The target is a PaaI family thioesterase from a Saprospiraceae bacterium.

Target sequence: MEEWSETKANEIISELMLSNDAFSKWLGVRVDLVKESSVEISCNITETMTNGFHVAHGGIVFSLCDSALAFHSNSWGRKALSIETSINHLSPIRVGEKITAKTSIIKVGKSIGNFLIEAYNQDDKKVAIMKGMVFYLGDRWA

Starting binder sequence: MPESLEISDENVSARAELDEDGNWRVTITVRLPSGAWFENRFAVSADIVPPDLLEQFLRDLVEQAQAMIEQFGDDVDRFPLVFIGKEVRR

All structures and outcomes here come from computed predictions, and no affinity has been measured.

## Mutant 1: L53R + Q64H

Both mutations lie in the binder's first helix. L53 only grazes target F135, while Q64 lies against target K107, I112 and N114 and hydrogen bonds to all three.

The modelled interface improves, and this mutant becomes the parent sequence. R53 rests on F135 and hydrogen bonds to the target backbone at Y136 and L137. H64 keeps a bond to N114 and covers K107, V108, I112 and G113. Arginine's reach and histidine's flat, polar ring may both help.

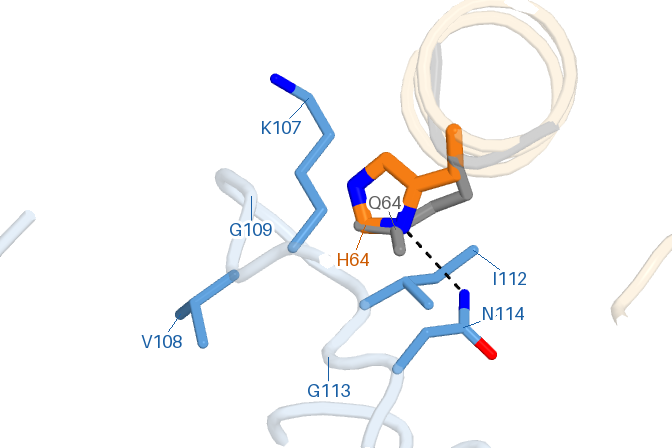
Q64H beside target K107, V108, I112 and N114, with the old side chain gray, the new one orange and target residues blue. Throughout, dashed lines are the polar contacts of just the one model drawn; a bond that most other predictions lack is treated as absent in the text.

## Mutant 2: F42V + R53H + L61F

Binder F42, in the fourth strand, touches target E84 and M133. L61, in the first helix, meets target I112 and M133, and R53 holds the backbone of target Y136 and L137.

This mutant is far inferior by the score, and the parent sequence stays. No reliable pose emerges, so its contacts are unknown. A cavity at 42, lost reach at 53 or crowding at 61 could each be responsible.

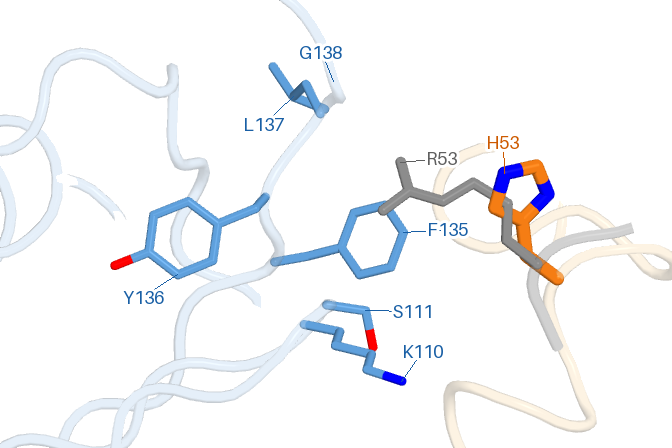
R53H near target F135, Y136 and L137.

## Mutant 3: Q56E + R78M

Q56, in the binder's first helix, leans on target K110. R78, in the second helix, has no lasting contact with the target.

The score is essentially unchanged, and neither mutation is kept. E56 forms a salt bridge with K110 and also touches target S111, while M78 brushes target K131. Binder F79 loses its contacts, which may cancel any gain. An exposed salt bridge also often adds little, since water already stabilizes both charges.

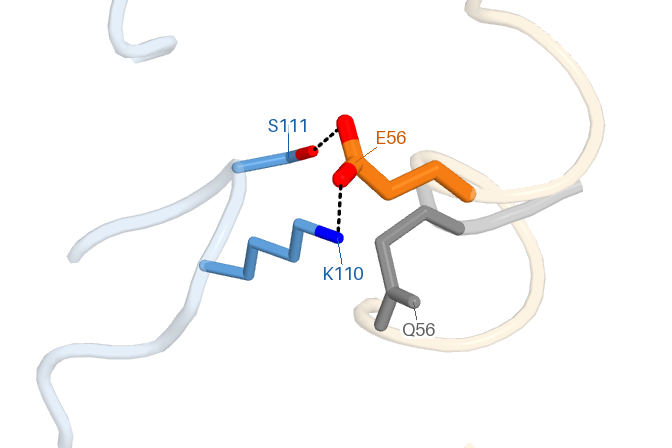
Q56E beside target K110 and S111.

## Mutant 4: A43I + V44L

These neighbors sit in the binder's fourth strand, where V44 rests on target I83 and A43 just reaches it.

The modelled interface holds level, and the parent sequence is retained. Neither larger side chain contacts the target consistently. The added bulk finds nothing to fill, and the valine's contact appears dispensable.

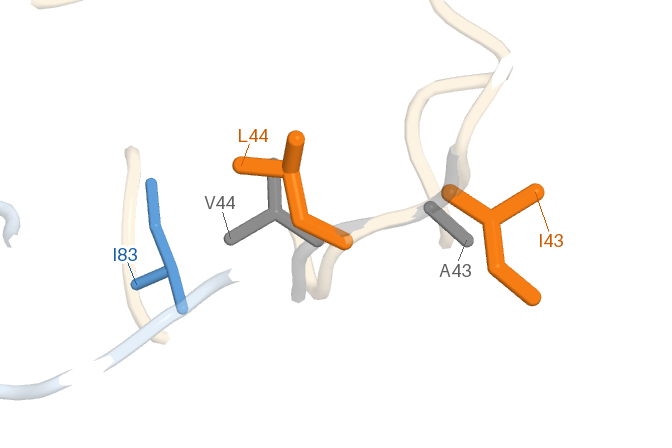
V44L and A43I near target I83.

## Mutant 5: D60S + A67F

In the first helix, binder D60 hydrogen bonds to the backbone of target K110, S111 and I112, and to the S111 side chain. A67 is at the fringe of target K107.

By the score, the mutant is inferior and is dropped. F67 gains contact with K107, but S60 merely touches I112, with all the hydrogen bonds gone. A carboxylate can accept bonds from several backbone NH groups at once, and serine probably cannot serve this loop in the same way.

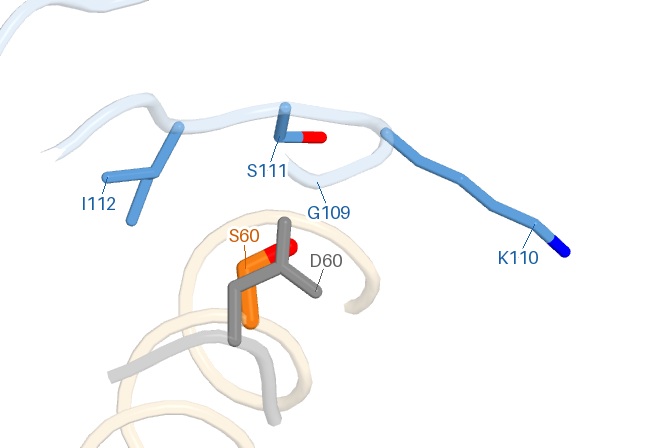
D60S beside target G109, K110, S111 and I112.

## Mutant 6: V44M + E63Y + L81I

Binder V44 touches target I83, and E63 in the first helix skims target K107. Binder L81, in the second helix, lies against target K131.

The modelled interface deteriorates, so the parent sequence stands. Y63 hydrogen bonds to K107, and I81 spreads over target S86, I87, I129, M130 and K131. Meanwhile M44 hardly reaches I83, and binder F79 loses its contacts. The cause is unclear, but new contacts alone evidently do not ensure a better design.

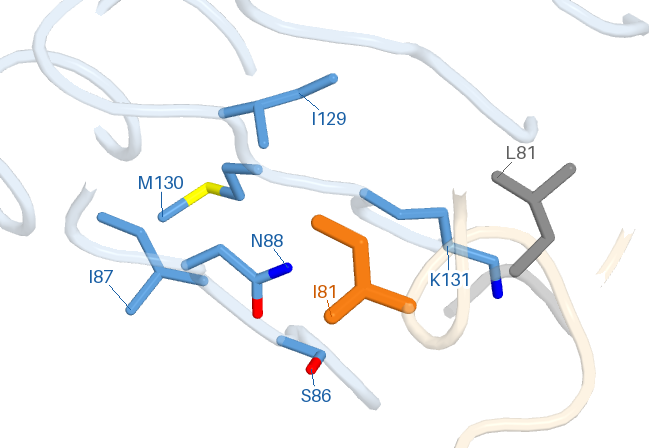
L81I near target S86, I87, I129, M130 and K131, with the old binder laid onto the new pose.

## Mutant 7: V49F + F57Y

Binder V49, in a loop, touches target F135. F57, in the first helix, sits against the hydrophobic trio of target I83, I112 and F135.

The result is far inferior by the score and is discarded. The prediction finds no dependable pose. Phenylalanine may be too large at 49, or the tyrosine hydroxyl may be buried without a partner, an unfavorable state for a polar group.

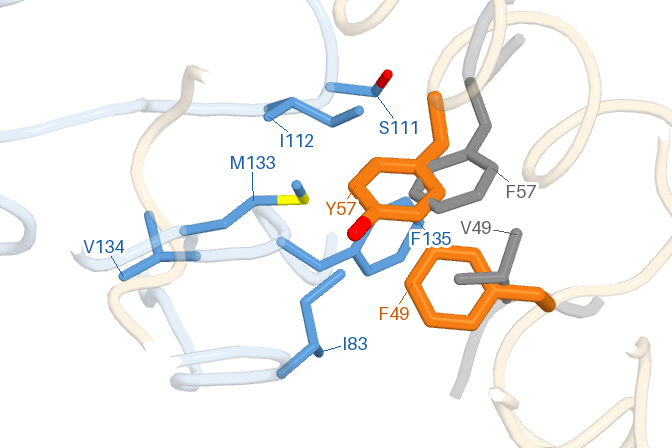
F57Y and V49F near target I83, I112 and F135, with the mutant laid onto the earlier design's pose.

## Mutant 8: M68K + F79H

M68, in the binder's first helix, contacts target I106 and N114. F79, in the second, contacts target L116 and K131.

The score hardly moves, and the parent sequence remains. K68 brings a positive charge close to K131, and H79 makes no stable contact. Binder A67 picks up target K107 and binder L81 picks up target I129 and M130, perhaps compensating. This edge of the interface seems able to rearrange.

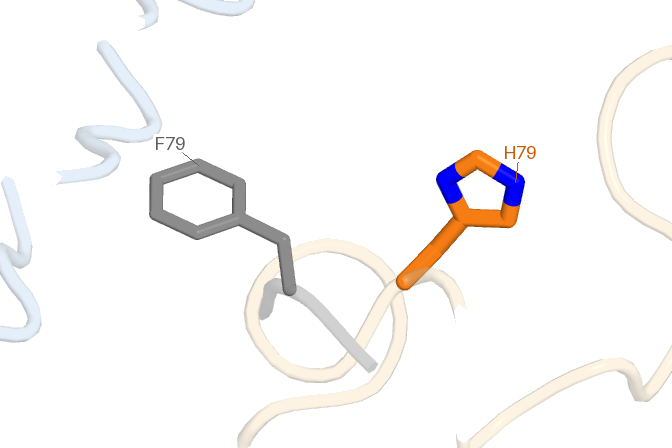
F79H, with the old binder laid onto the new pose and no target residue close enough to draw.

## Mutant 9: F72Y + F79E

Binder F72, in the first helix, touches target I106, while F79 lies on target L116 and K131.

Again the modelled interface is about as good as before, and the mutations are left behind. Neither new residue keeps a target contact. The pose shifts, with binder H64 trading target V108 and I112 for packing against I106 and N114. Neither phenylalanine appears essential.

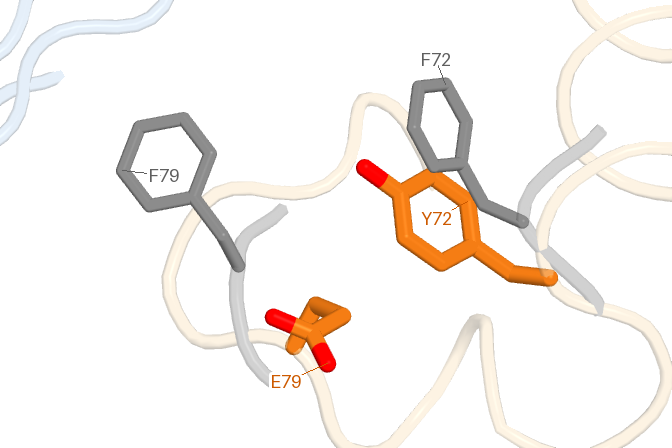
F79E and F72Y, with the old binder laid onto the new pose and no target residue close enough to draw.

## Mutant 10: R53I + M68T + F79V

Binder R53 lies on target F135 and bonds to the backbone of Y136 and L137. M68 contacts target I106 and N114, and F79 contacts target L116 and K131.

The modelled interface deteriorates sharply, and the mutant is set aside. I53 still touches F135 but has no polar group to offer, while T68 and V79 make only faint contacts. Binder D60 also loses two backbone bonds. Since other changes at 68 and 79 are tolerated, losing the arginine is the likeliest cause.

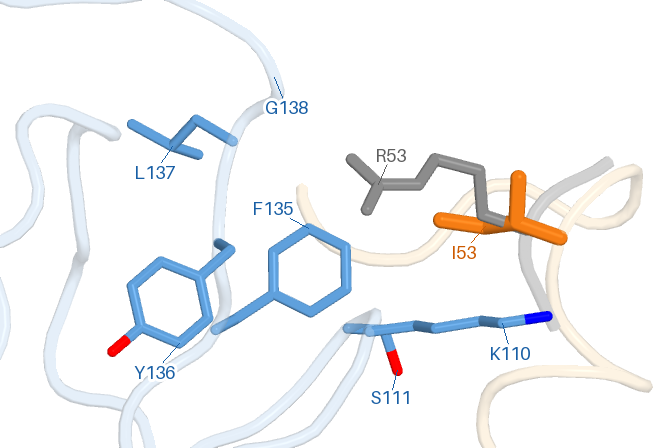
R53I near target F135, Y136 and L137.

## Mutant 11: E63P + H64F

Within the binder's first helix, E63 grazes target K107. H64 covers target K107, V108, I112 and G113 and hydrogen bonds to N114.

This pair is inferior by the score and is not carried forward. F64 lies instead against target I106, N114, K131 and M133, without the hydrogen bond. P63 still grazes K107, but proline lacks a backbone NH and may distort the helix. Either change could account for the decline.

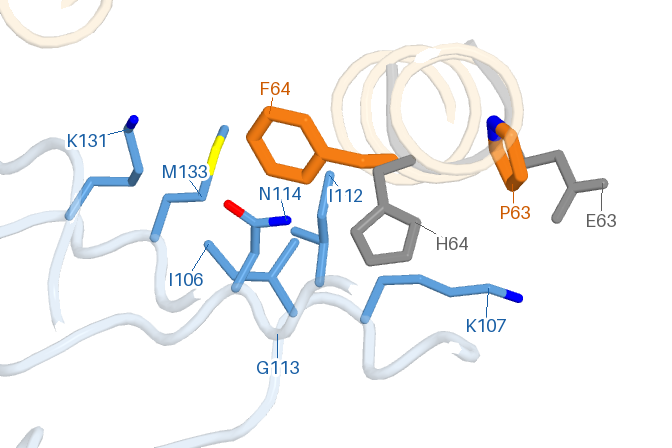
H64F and E63P near target I106, K107, N114, K131 and M133.

## Mutant 12: R53K + E63K

Binder R53 bridges to the backbone of target Y136 and L137 across F135, and E63 sits at the edge of target K107.

A steep deterioration of the modelled interface leaves the parent sequence in place. K53 scarcely touches F135 and L137 and makes neither hydrogen bond. Positive charge alone seems insufficient, as lysine lacks arginine's broad array of donors. K63 still skims K107, where like charges may add a penalty.

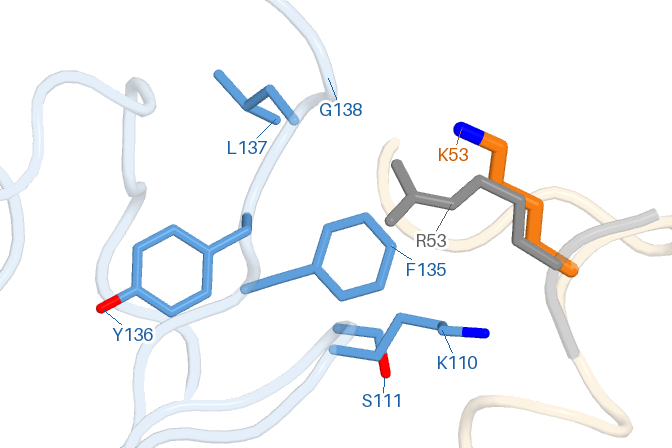
R53K near target F135, Y136 and L137.

## Mutant 13: D60N + R78S

Binder D60 ties down the target loop from K110 to I112, whereas R78 has no persistent target contact.

The score ranks this mutant as far inferior, and it is rejected. N60 keeps a bond to S111 but none to the loop's backbone, and S78 stays out of contact. Asparagine resembles aspartate in shape, yet removes the charge and swaps an acceptor for a donor. As with serine, losing the carboxylate is the probable problem.

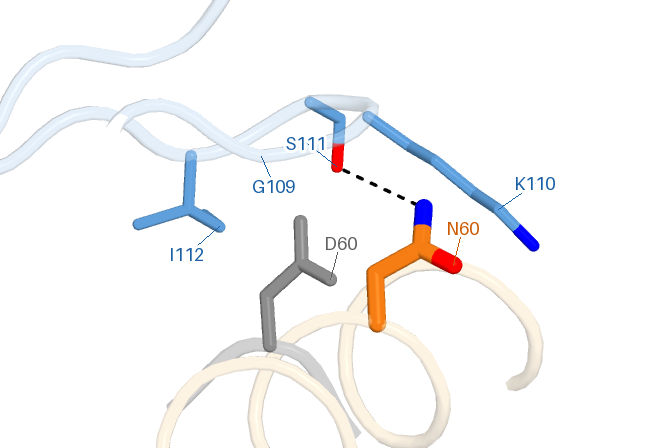
D60N beside target G109, K110, S111 and I112.

## Mutant 14: V12A + F83L

Binder V12 is in the second strand and binder F83 in the second helix. Neither touches the target consistently.

The mutant is superior by the score and becomes the parent sequence. A12 and L83 also make no steady contact. Elsewhere, the binder's hold on target K131 changes, with a backbone hydrogen bond from F79 and contact from P80 replacing the packing of F79 and L81. The contacts do not clearly explain the gain, though altered packing within the binder may reposition this helix.

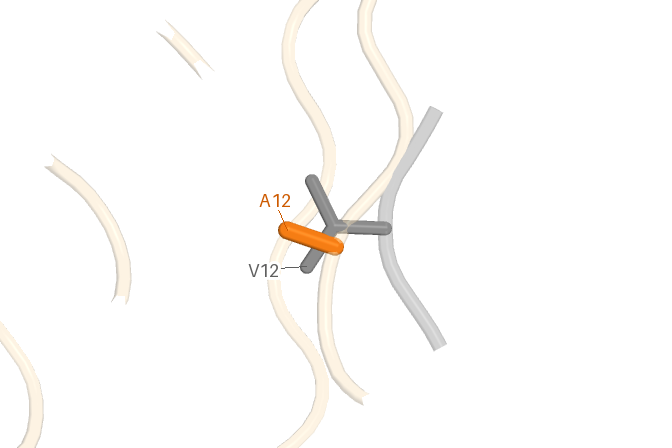
V12A, with no target residue close enough to draw.

## Mutant 15: I48W + D60N

Binder I48, in a loop, rests on target L81 and F135. D60 bonds to the backbone of target K110, S111 and I112.

The modelled interface deteriorates severely, and the parent sequence is kept. No trustworthy pose is found. The result agrees with the earlier replacements of D60, although the bulky tryptophan may also crowd the patch around F135.

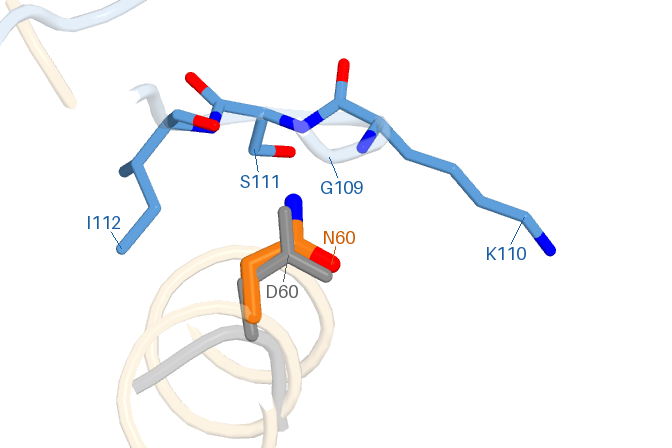
D60N near target K110, S111 and I112, with the mutant laid onto the earlier design's pose.

## Mutant 16: N40L + R78M + I84G

Binder N40, in the fourth strand, just reaches target E84. In the current parent sequence, R78 forms a salt bridge with target E118, and loop residue I84 has no regular target contact.

This mutant is far superior by the score and becomes the parent sequence. L40 lies against E84, and M78 exchanges the salt bridge for hydrophobic contact with target L116 and I129. G84 comes lightly against the target, and the backbone of binder L83 hydrogen bonds to K131. Glycine may let this segment settle closer. R78M brought no net gain in mutant 3, so any benefit from it may depend on the surrounding changes.

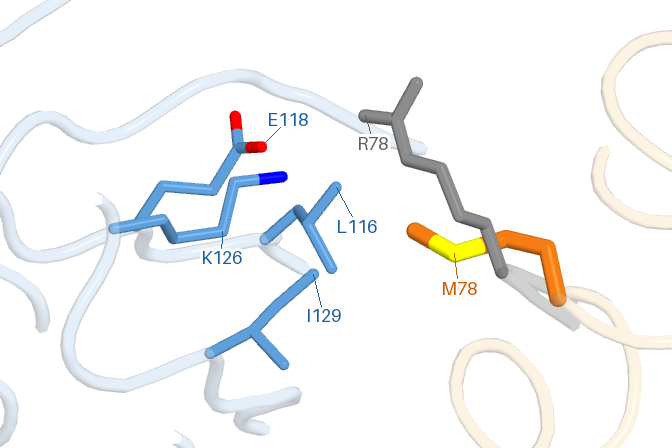
R78M near target L116, E118, K126 and I129.

## The resulting design

Mutant 16 is the best overall, carrying V12A + N40L + L53R + Q64H + R78M + F83L + I84G. It is far superior to the starting binder by the score, and its interface is predicted with confidence.

Final binder sequence: MPESLEISDENASARAELDEDGNWRVTITVRLPSGAWFELRFAVSADIVPPDRLEQFLRDLVEHAQAMIEQFGDDVDMFPLVLGGKEVRR

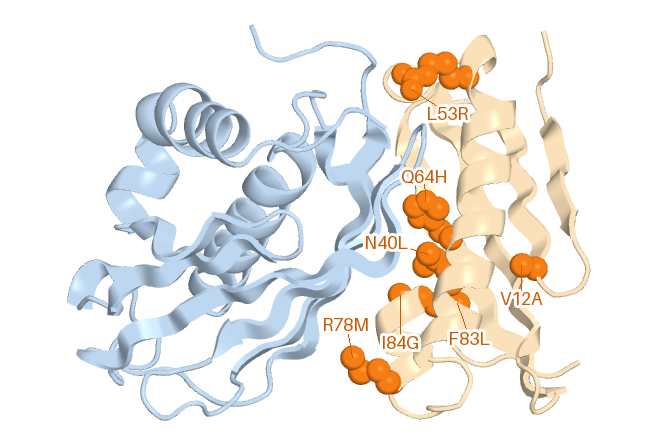
The whole final complex, with the target pale blue, the binder pale orange and side chains that differ from the start as orange spheres.

## What the predictions favor

The predictions favor a hydrophobic center, with binder F42, I48, V49, F57 and L61 covering target L81, I83, I112, M133 and F135. Mutants that resize these side chains or add polarity lose a reliable pose, though each carries several mutations.

Around this center, they favor polar groups that engage the target's backbone: aspartate at binder position 60 for the K110 to I112 loop, and arginine at 53 for Y136 and L137. Even the conservative replacements, asparagine and lysine, appear only in much poorer designs. Histidine at 64 combines packing with a hydrogen bond to target N114.

At the edges, the best model has leucine at 40 against target E84, methionine at 78 on target L116 and I129, and glycine at 84, although their separate contributions are unknown. Binder positions 56, 72 and 79 appear more forgiving. The predictions argue against crowding the center, probably against proline within the first helix, and above all against giving up the backbone hydrogen bonds of R53 and D60.